The target is the CRISPR-associated endoribonuclease Cas2 from Fretibacterium: MPGIVHVLAYDIHDDRRRRRMAKLMEGRATRVQESVFETCQTKKQVMELIRDSLPFLNPSEGDSLRAYRVCADCMRHFQTVGGERIDWESALILH

The starting binder is a nanobody: EVQLVESGGGLVQPGGSLRLSCAASGFTISNAVMAWFRQAPGKEREGVSGIDIGSGTTYYADSVKGRFTISSDNAKNTVYLQMNSLRPEDTAVYYCARAYVYVEGELLTFLYPYWGKGTLVTVSS

Structure prediction before any mutation:
Amino acid sequence: MPGIVHVLAYDIHDDRRRRRMAKLMEGRATRVQESVFETCQTKKQVMELIRDSLPFLNPSEGDSLRAYRVCADCMRHFQTVGGERIDWESALILH
Amino acid sequence: EVQLVESGGGLVQPGGSLRLSCAASGFTISNAVMAWFRQAPGKEREGVSGIDIGSGTTYYADSVKGRFTISSDNAKNTVYLQMNSLRPEDTAVYYCARAYVYVEGELLTFLYPYWGKGTLVTVSS
């Protein structure tokens, strides 16, 4: 299956858990904001990343993670103010 | 102290309707990710419908699309599941759940750490 673009955003209230989450995400995705990452992976790979992130979230302290799937047609409508748009379209073609 | 209390279950004939309620306390549902799951006897708990209340985005399992509607009332801090055209296959204990991990289009139990005790729905002649 070709990769599917996801935007991953988290809000973590403890410095140690936040650093661990960031390290996990930096190894498997591309940072676009302080706590926001983008990735182009299979659905299985994204779900594995999400499962691996759970130990770094403490819901009793209000930690959260959001994963938004971006359809192929929707990718043409990405807009940014500041920073650069990641070219996931080239990544999808290579697979 | 998050609590979710389901109500509105009961016995109903095929083709009938029921409305389930999930009263939430210990948090405000205004920006919460909430879902209904169900578990029939001898089966695993499965996702039925979900809502990201802040955006209003809803999601439905294929088996219930067009028959079930999820909604919320922020003033009453309550989430609803309107179930129409009920079938015997819909017989199950229905659970309200809250997630702290939102994954668009996915109703997976491991994403939901908070659960109610459930309300039984029986669809039978």
């Amino acid at each position: 299956m070709p990769g599917i673009v996801h935007v991953l955003a988290y809000d973590i209230h403890d410095d140690r858990r936040r650093r661990r989450m960031a390290k996990l995400m930096e190894g498997r995705a591309t940072r676009v904001q302080e706590s926001v990452f983008e990735t182009c992976q299979t659905k299985k790979q994204v779900m594995e990343l999400i499962r691996d992130s759970l130990p770094f979230l403490n819901p009793s302290e209000g930690d959260s993670l959001r994963a938004y799937r971006v359809c192929a047609d929707c990718m043409r409508h990405f807009q940014t103010v500041g920073g650069e748009r990641i070219d996931w379209e080239s990544a999808l073609i290579l697979h | 102290e998050v609590q979710l209390v389901e109500s509105g279950g009961g016995l109903v004939q095929p083709g009938g309707s029921l409305r389930l309620s999930c009263a939430a306390s210990g948090f405000t549902i205004s920006n919460a990710v909430m879902a209904w799951f169900r578990q029939a006897p001898g089966k695993e708990r499965e996702g039925v419908s979900g809502i990201d209340i802040g955006s209003g985005t809803t999601y439905y399992a294929d088996s219930v699309k067009g028959r079930f509607t999820i909604s919320s009332d922020n003033a009453k801090n309550t989430v609803y599941l309107q179930m129409n055209s009920l079938r015997p296959e819909d017989t199950a204990v229905y659970y309200c759940a809250r997630a702290y991990v939102y994954v668009e289009g996915e109703l997976l139990t491991f994403l939901y750490p908070y659960w109610g005790k459930g309300t039984l729905v029986t669809v039978s002649s």

The site spans the target strand from Ser64 to Arg69 and a mostly helical stretch from Lys43 to Ser60. The binder's CDR3 loop pairs with the strand through backbone hydrogen bonds. Numbering is sequential along each chain and follows no antibody scheme. All structures and binding outcomes here are computed predictions, untested by experiment.

What happens on mutating binder tyrosine 102 to tryptophan? This CDR3 residue pairs its backbone with target Leu65 and Ala67 and rests against Arg66 and Tyr68.

Result: Predicted binding is about the same, so the starting sequence remains the working design. Trp102 keeps the pairing and target Tyr68 but leaves Arg66. Elsewhere, contact grows at target Met47 and shrinks at Pro59, perhaps balancing out.

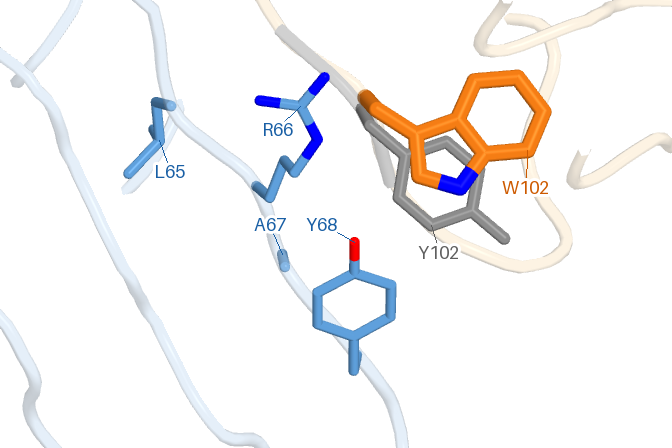
Tyrosine 102 to tryptophan, with the old side chain gray, the new one orange, and target Leu65, Arg66, Ala67 and Tyr68 blue. Each close-up shows one of several predicted models, with close polar atoms joined by dashes; the text goes by what most predictions agree on, which may be fewer bonds.

In CDR3, binder Leu111 only grazes target Ile50. What does leucine 111 to valine do?

Result: The mutation is predicted to weaken binding and is dropped. The mutant cannot be placed reliably, and so slight an original contact does not explain why.

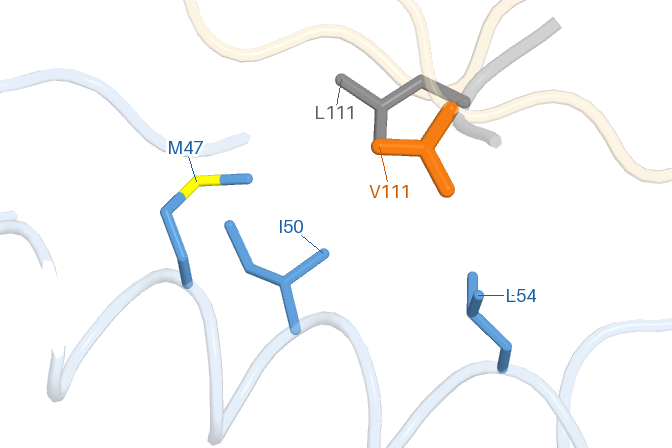
Leucine 111 to valine, near target Met47, Ile50 and Leu54.

What about tyrosine 102 to glutamine with proline 113 to isoleucine? The tyrosine lies against target Arg66 and Tyr68, while the CDR3 proline brushes target Pro59.

Result: This mutant is expected to be a weaker binder and is set aside. Its position is uncertain. Losing the aromatic ring may matter, but either mutation could be responsible.

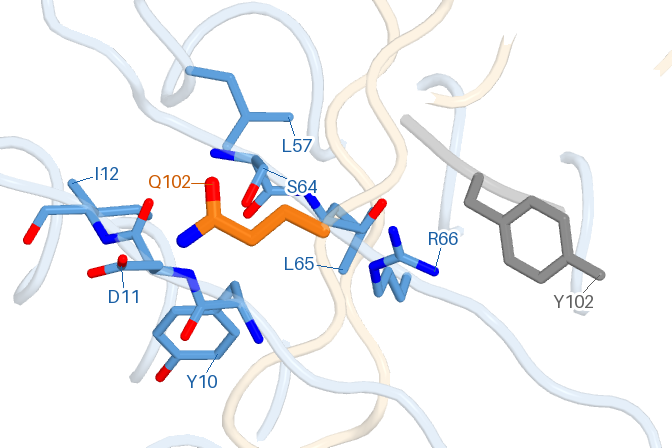
Tyrosine 102 to glutamine, overlaid on the earlier pose near target Ser64, Leu65 and Arg66.

Binder Tyr100 touches target Leu57 and Pro59 and pairs with the backbone of target Leu65, which binder Val101 also contacts. How do tyrosine 100 to glycine and valine 101 to phenylalanine fare together?

Result: Predicted binding is weaker, with no dependable placement, and neither is kept. Glycine may cost packing and loosen CDR3, or phenylalanine may crowd the strand.

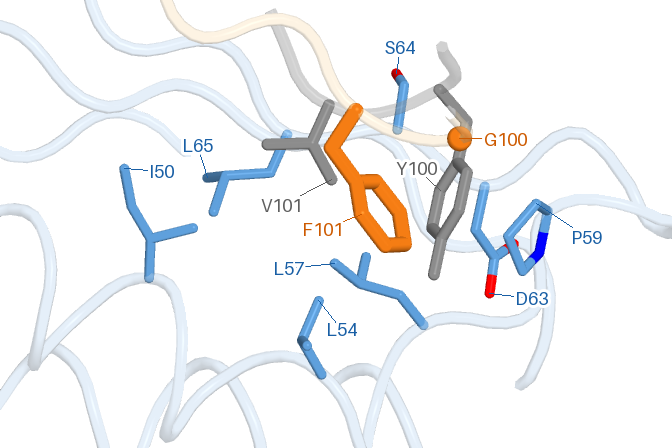
Tyrosine 100 to glycine and valine 101 to phenylalanine, near target Leu57, Pro59 and Leu65.

Binder Glu106, in CDR3, forms a salt bridge with target Lys43. What follows from glutamate 106 to tryptophan?

Result: Predicted binding hardly changes, and glutamate stays. Trp106 spreads over target Lys43, Val46, Met47 and Ile50, so hydrophobic packing plausibly offsets the lost charge pair.

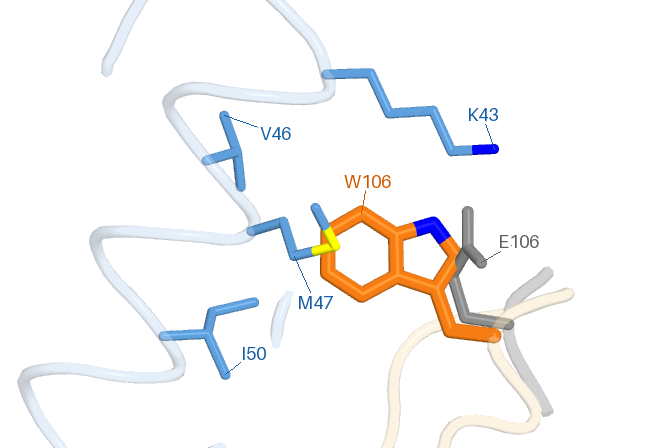
Glutamate 106 to tryptophan, beside target Lys43, Val46, Met47 and Ile50.

What if aspartate 52 to tryptophan accompanies valine 101 to leucine? The aspartate, in CDR2, forms a salt bridge with target Arg66, and the valine touches target Leu65.

Result: The pair is predicted to impair binding and is discarded. No trustworthy arrangement emerges. Tryptophan cannot keep the salt bridge, and extra bulk at either position could also interfere.

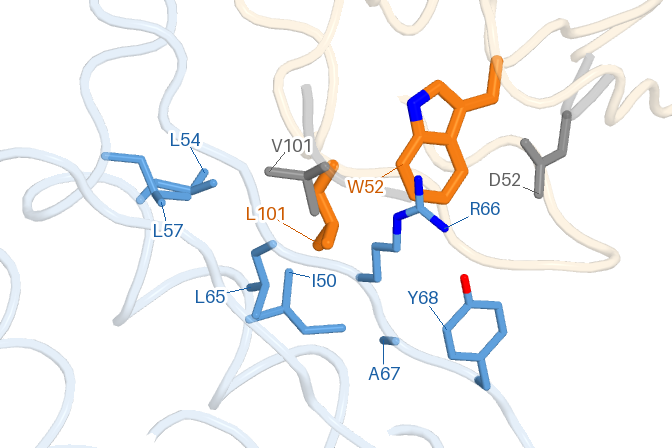
Aspartate 52 to tryptophan and valine 101 to leucine, near target Leu65, Arg66 and Tyr68.

Binder Asn31, in CDR1, skims target Arg66, while binder Glu104 hydrogen-bonds to the backbone of target Ala67 and Arg69. What do asparagine 31 to aspartate and glutamate 104 to glutamine do?

Result: They are predicted to strengthen binding, and both enter the working design. Gln104 keeps the hydrogen bonds and adds packing against target Tyr68, while Asp31 has no lasting contact. A neutral amide may sit more easily beside the strand, but neither mutation is tested alone.

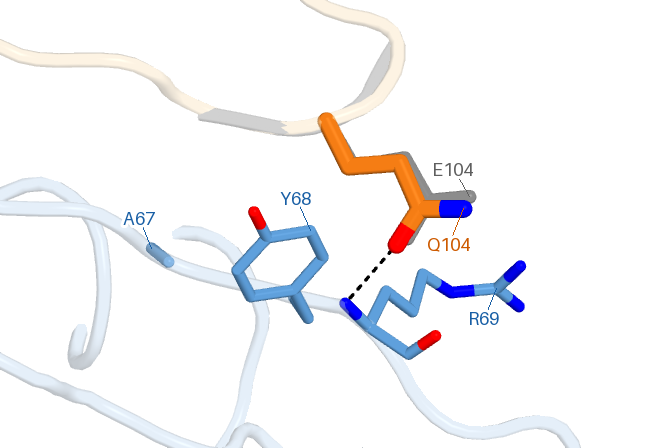
Glutamate 104 to glutamine, beside target Ala67, Tyr68 and Arg69.

How does the binder respond to valine 101 to alanine with glutamine 104 to tyrosine? The valine meets target Leu65, and the glutamine engages target Ala67, Tyr68 and Arg69.

Result: Predicted binding is much weaker, and both are dropped. The model cannot settle on a complex. Reduced packing at 101 or a bulky ring at 104 might disturb the strand pairing.

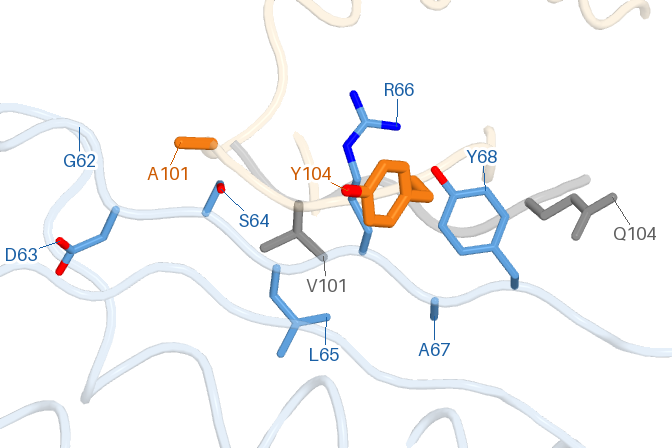
Valine 101 to alanine and glutamine 104 to tyrosine, overlaid on the earlier pose along target Gly62 to Tyr68.

Binder Tyr102 pairs with the target strand, and neighbouring Val103 contacts target Met47, Ile50 and Ala67. What comes of tyrosine 102 to lysine plus valine 103 to proline?

Result: The mutant is far less likely to bind, by the model, and is not kept. Its placement is unresolved. Proline probably distorts the paired backbone, and lysine may be repelled by target Arg66.

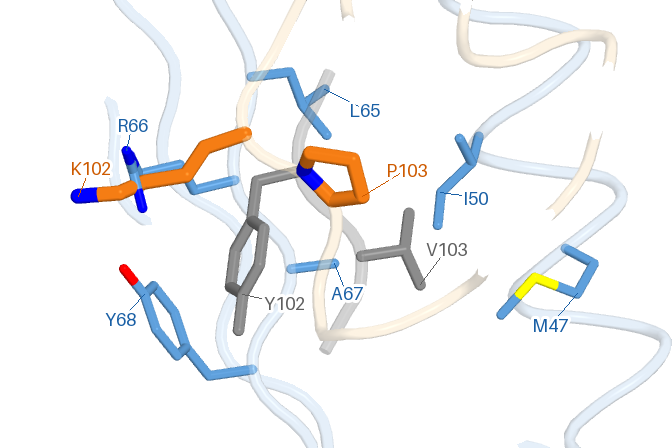
Tyrosine 102 to lysine and valine 103 to proline, overlaid on the earlier pose near target Ile50, Arg66 and Ala67.

What about leucine 111 to methionine with tyrosine 114 to lysine, both in CDR3? The leucine just reaches target Ile50, and the tyrosine leans on target Pro59.

Result: A much weaker binder is expected, so the working design stands. No reliable structure is available to explain this. Losing the ring against proline is one possibility, though methionine may contribute.

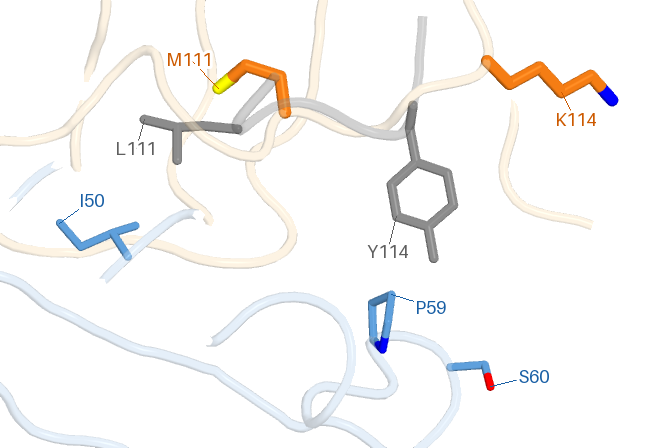
Leucine 111 to methionine and tyrosine 114 to lysine, overlaid on the earlier pose near target Ile50, Pro59 and Ser60.

In the working design, binder Pro113 makes no consistent contact with the target. What does proline 113 to alanine do?

Result: Predicted binding is much stronger, and alanine is carried forward. Ala113 nestles against target Pro59, and binder Tyr114 gains a hydrogen bond to that residue's backbone. Binder Val103 and Gln104 lose their packing against target Met47 and Tyr68, respectively. Removing proline's constraint probably lets this end of CDR3 fit more closely.

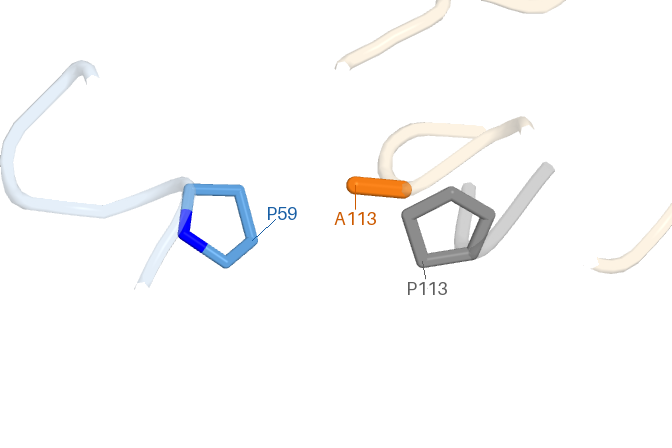
Proline 113 to alanine, beside target Pro59.

What is the effect of aspartate 52 to glycine, at the binder's salt bridge with target Arg66?

Result: It is predicted to weaken binding, so aspartate stays. Gly52 holds no steady contact, and binder Gln104 loses its hydrogen bond to target Arg69. This single mutation suggests that the salt bridge is useful.

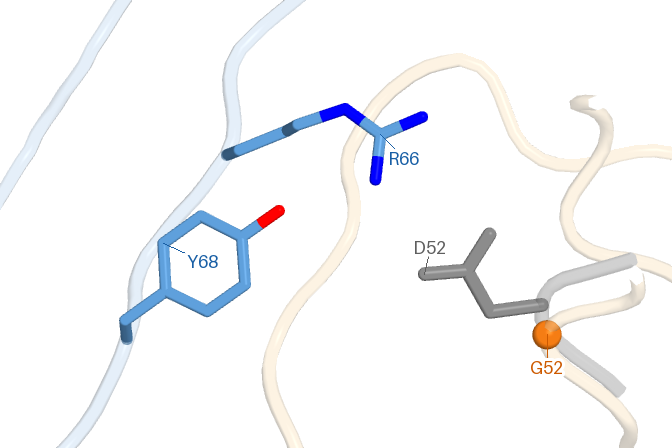
Aspartate 52 to glycine, near target Arg66 and Tyr68.

How does tyrosine 102 to histidine fare, where the binder's ring lies against target Arg66 and Tyr68?

Result: The mutant is less likely to bind, by the model, and tyrosine is retained. His102 preserves the backbone pairing but loses that packing, although binder Val103 regains target Met47. Since tryptophan keeps target Tyr68 and is tolerated, a large ring reaching that residue seems to matter.

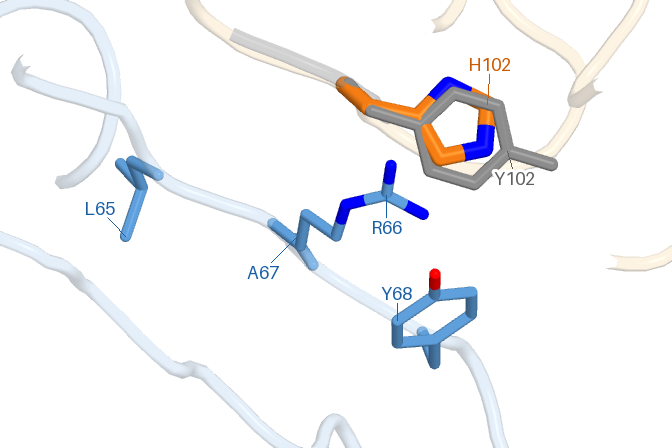
Tyrosine 102 to histidine, beside target Leu65, Arg66, Ala67 and Tyr68.

Binder Val33, in CDR1, grazes target Arg66, and binder Phe110, in CDR3, covers target Met47, Arg51 and Leu54. What follows from valine 33 to isoleucine with phenylalanine 110 to asparagine?

Result: Predicted binding is essentially unchanged, and neither is adopted. Ile33 presses against target Arg66, Asn110 keeps only target Leu54, and binder Val103 and Glu106 pick up target Met47. Gains may cancel losses, or the phenyl ring may contribute little.

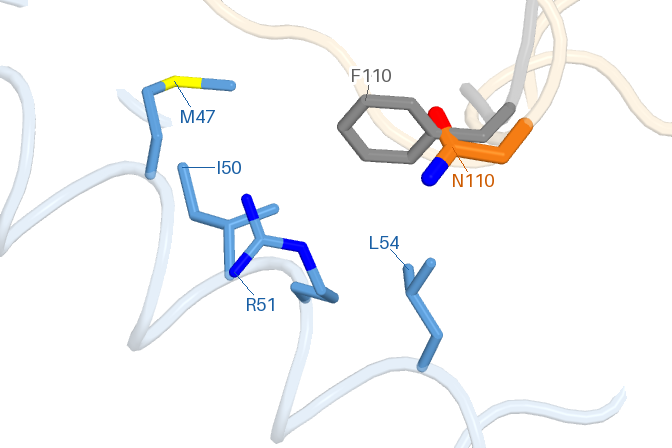
Phenylalanine 110 to asparagine, near target Met47, Ile50, Arg51 and Leu54.

Binder Val103 sits against target Ile50 and Ala67. What does valine 103 to glutamine do?

Result: It is predicted to impair binding severely, and valine stays. Gln103 touches target Met47 and Ile50 but loses Ala67, while binder Glu106 also reaches Met47. Burying a polar amide in this hydrophobic space between helix and strand is probably costly.

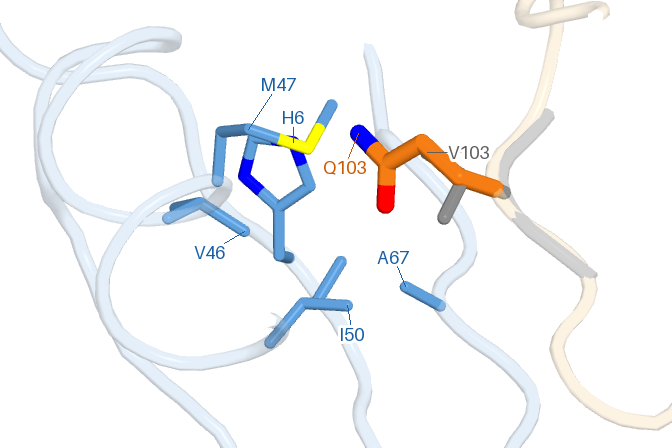
Valine 103 to glutamine, among target Val46, Met47, Ile50 and Ala67.

What if phenylalanine 110 to glutamate comes with leucine 111 to glycine? The ring contacts target Met47, Arg51 and Leu54, and the leucine brushes target Ile50.

Result: A stronger binder is expected, and both mutations join the working design. Glu110 forms a salt bridge with target Arg51, while Gly111 makes no stable contact. Binder Gln104, Glu106 and Leu108 gain packing against target Tyr68, Lys43 and Met47, respectively, and binder Tyr114 stops packing against target Pro59. The charge pair may help, as may a more flexible backbone, but their shares cannot be separated.

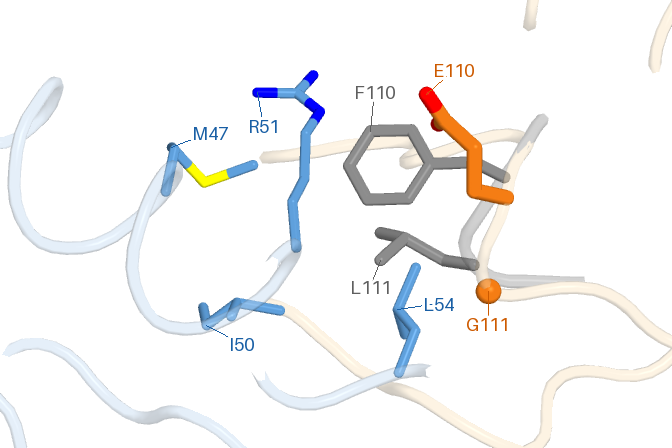
Phenylalanine 110 to glutamate and leucine 111 to glycine, near target Met47, Ile50, Arg51 and Leu54.

Binder Val103 meets target Ile50 and Ala67, and binder Leu108 meets target Met47 and Arg51. How do valine 103 to isoleucine and leucine 108 to tryptophan fare?

Result: Binding is predicted to stay about level, so the working design is unchanged. Ile103 adds target Met47, and Trp108 adds target Ile50 and Leu54. Larger hydrophobic groups appear to fit, and the contacts do not explain why they bring no gain.

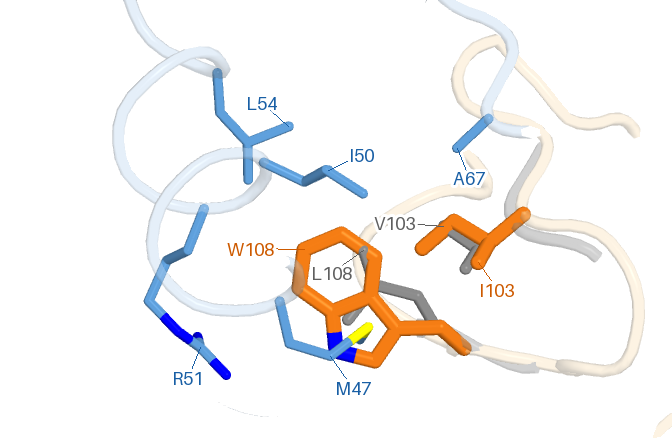
Valine 103 to isoleucine and leucine 108 to tryptophan, near target Met47, Ile50, Arg51, Leu54 and Ala67.

What happens with glutamine 104 to glutamate and glutamate 110 to phenylalanine, which restore starting residues? Binder Gln104 engages target Ala67, Tyr68 and Arg69, and binder Glu110 pairs with target Arg51.

Result: Predicted binding is weaker, and neither is kept. Glu104 retains glutamine's contacts, Phe110 trades the salt bridge for packing against target Ile50, Arg51 and Leu54, and binder Tyr114 again leans on target Pro59. The lost salt bridge is a plausible cause, though the charge at 104 may also count.

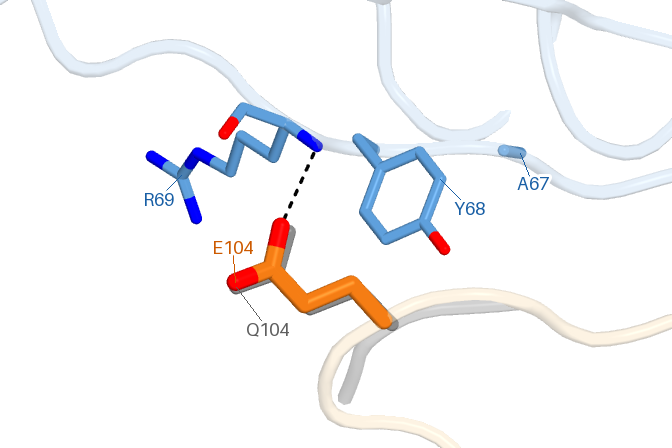
Glutamine 104 to glutamate, beside target Ala67, Tyr68 and Arg69.

The best design carries asparagine 31 to aspartate, glutamate 104 to glutamine, phenylalanine 110 to glutamate, leucine 111 to glycine and proline 113 to alanine. Its interface is modelled with confidence, and its predicted binding is much stronger than at the start.

Its sequence is: EVQLVESGGGLVQPGGSLRLSCAASGFTISDAVMAWFRQAPGKEREGVSGIDIGSGTTYYADSVKGRFTISSDNAKNTVYLQMNSLRPEDTAVYYCARAYVYVQGELLTEGYAYWGKGTLVTVSS

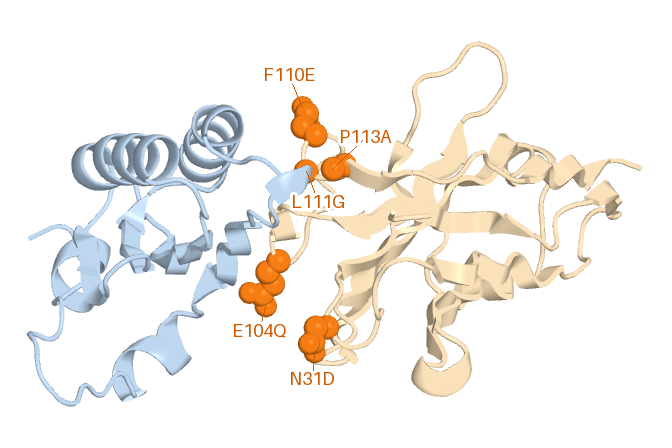
The whole final complex, with the target pale blue, the binder pale orange, and side chains that differ from the start as orange spheres.

Against this target, the predictions favor a CDR3 whose residues 100 to 104 pair with the strand at target Leu65 and Ala67. That segment does best with a large aromatic ring at 102 and a hydrophobic, beta-branched residue at 103. Binder Tyr100, Val101 and Gln104 complete it, though the evidence for them comes only from paired mutations.

Around this core, the predictions favor an acid at binder 52 facing target Arg66 and a small alanine at binder 113 against target Pro59, with binder Tyr114 alongside. Glutamate at binder 110, facing target Arg51, is favored in combination with glycine at 111. Binder positions 106 and 108 accept more hydrophobic bulk without predicted benefit. The changes to avoid are a polar residue at 103, a smaller polar one at 102, loss of the acid at 52, valine at 111 and, probably, proline within the paired strand.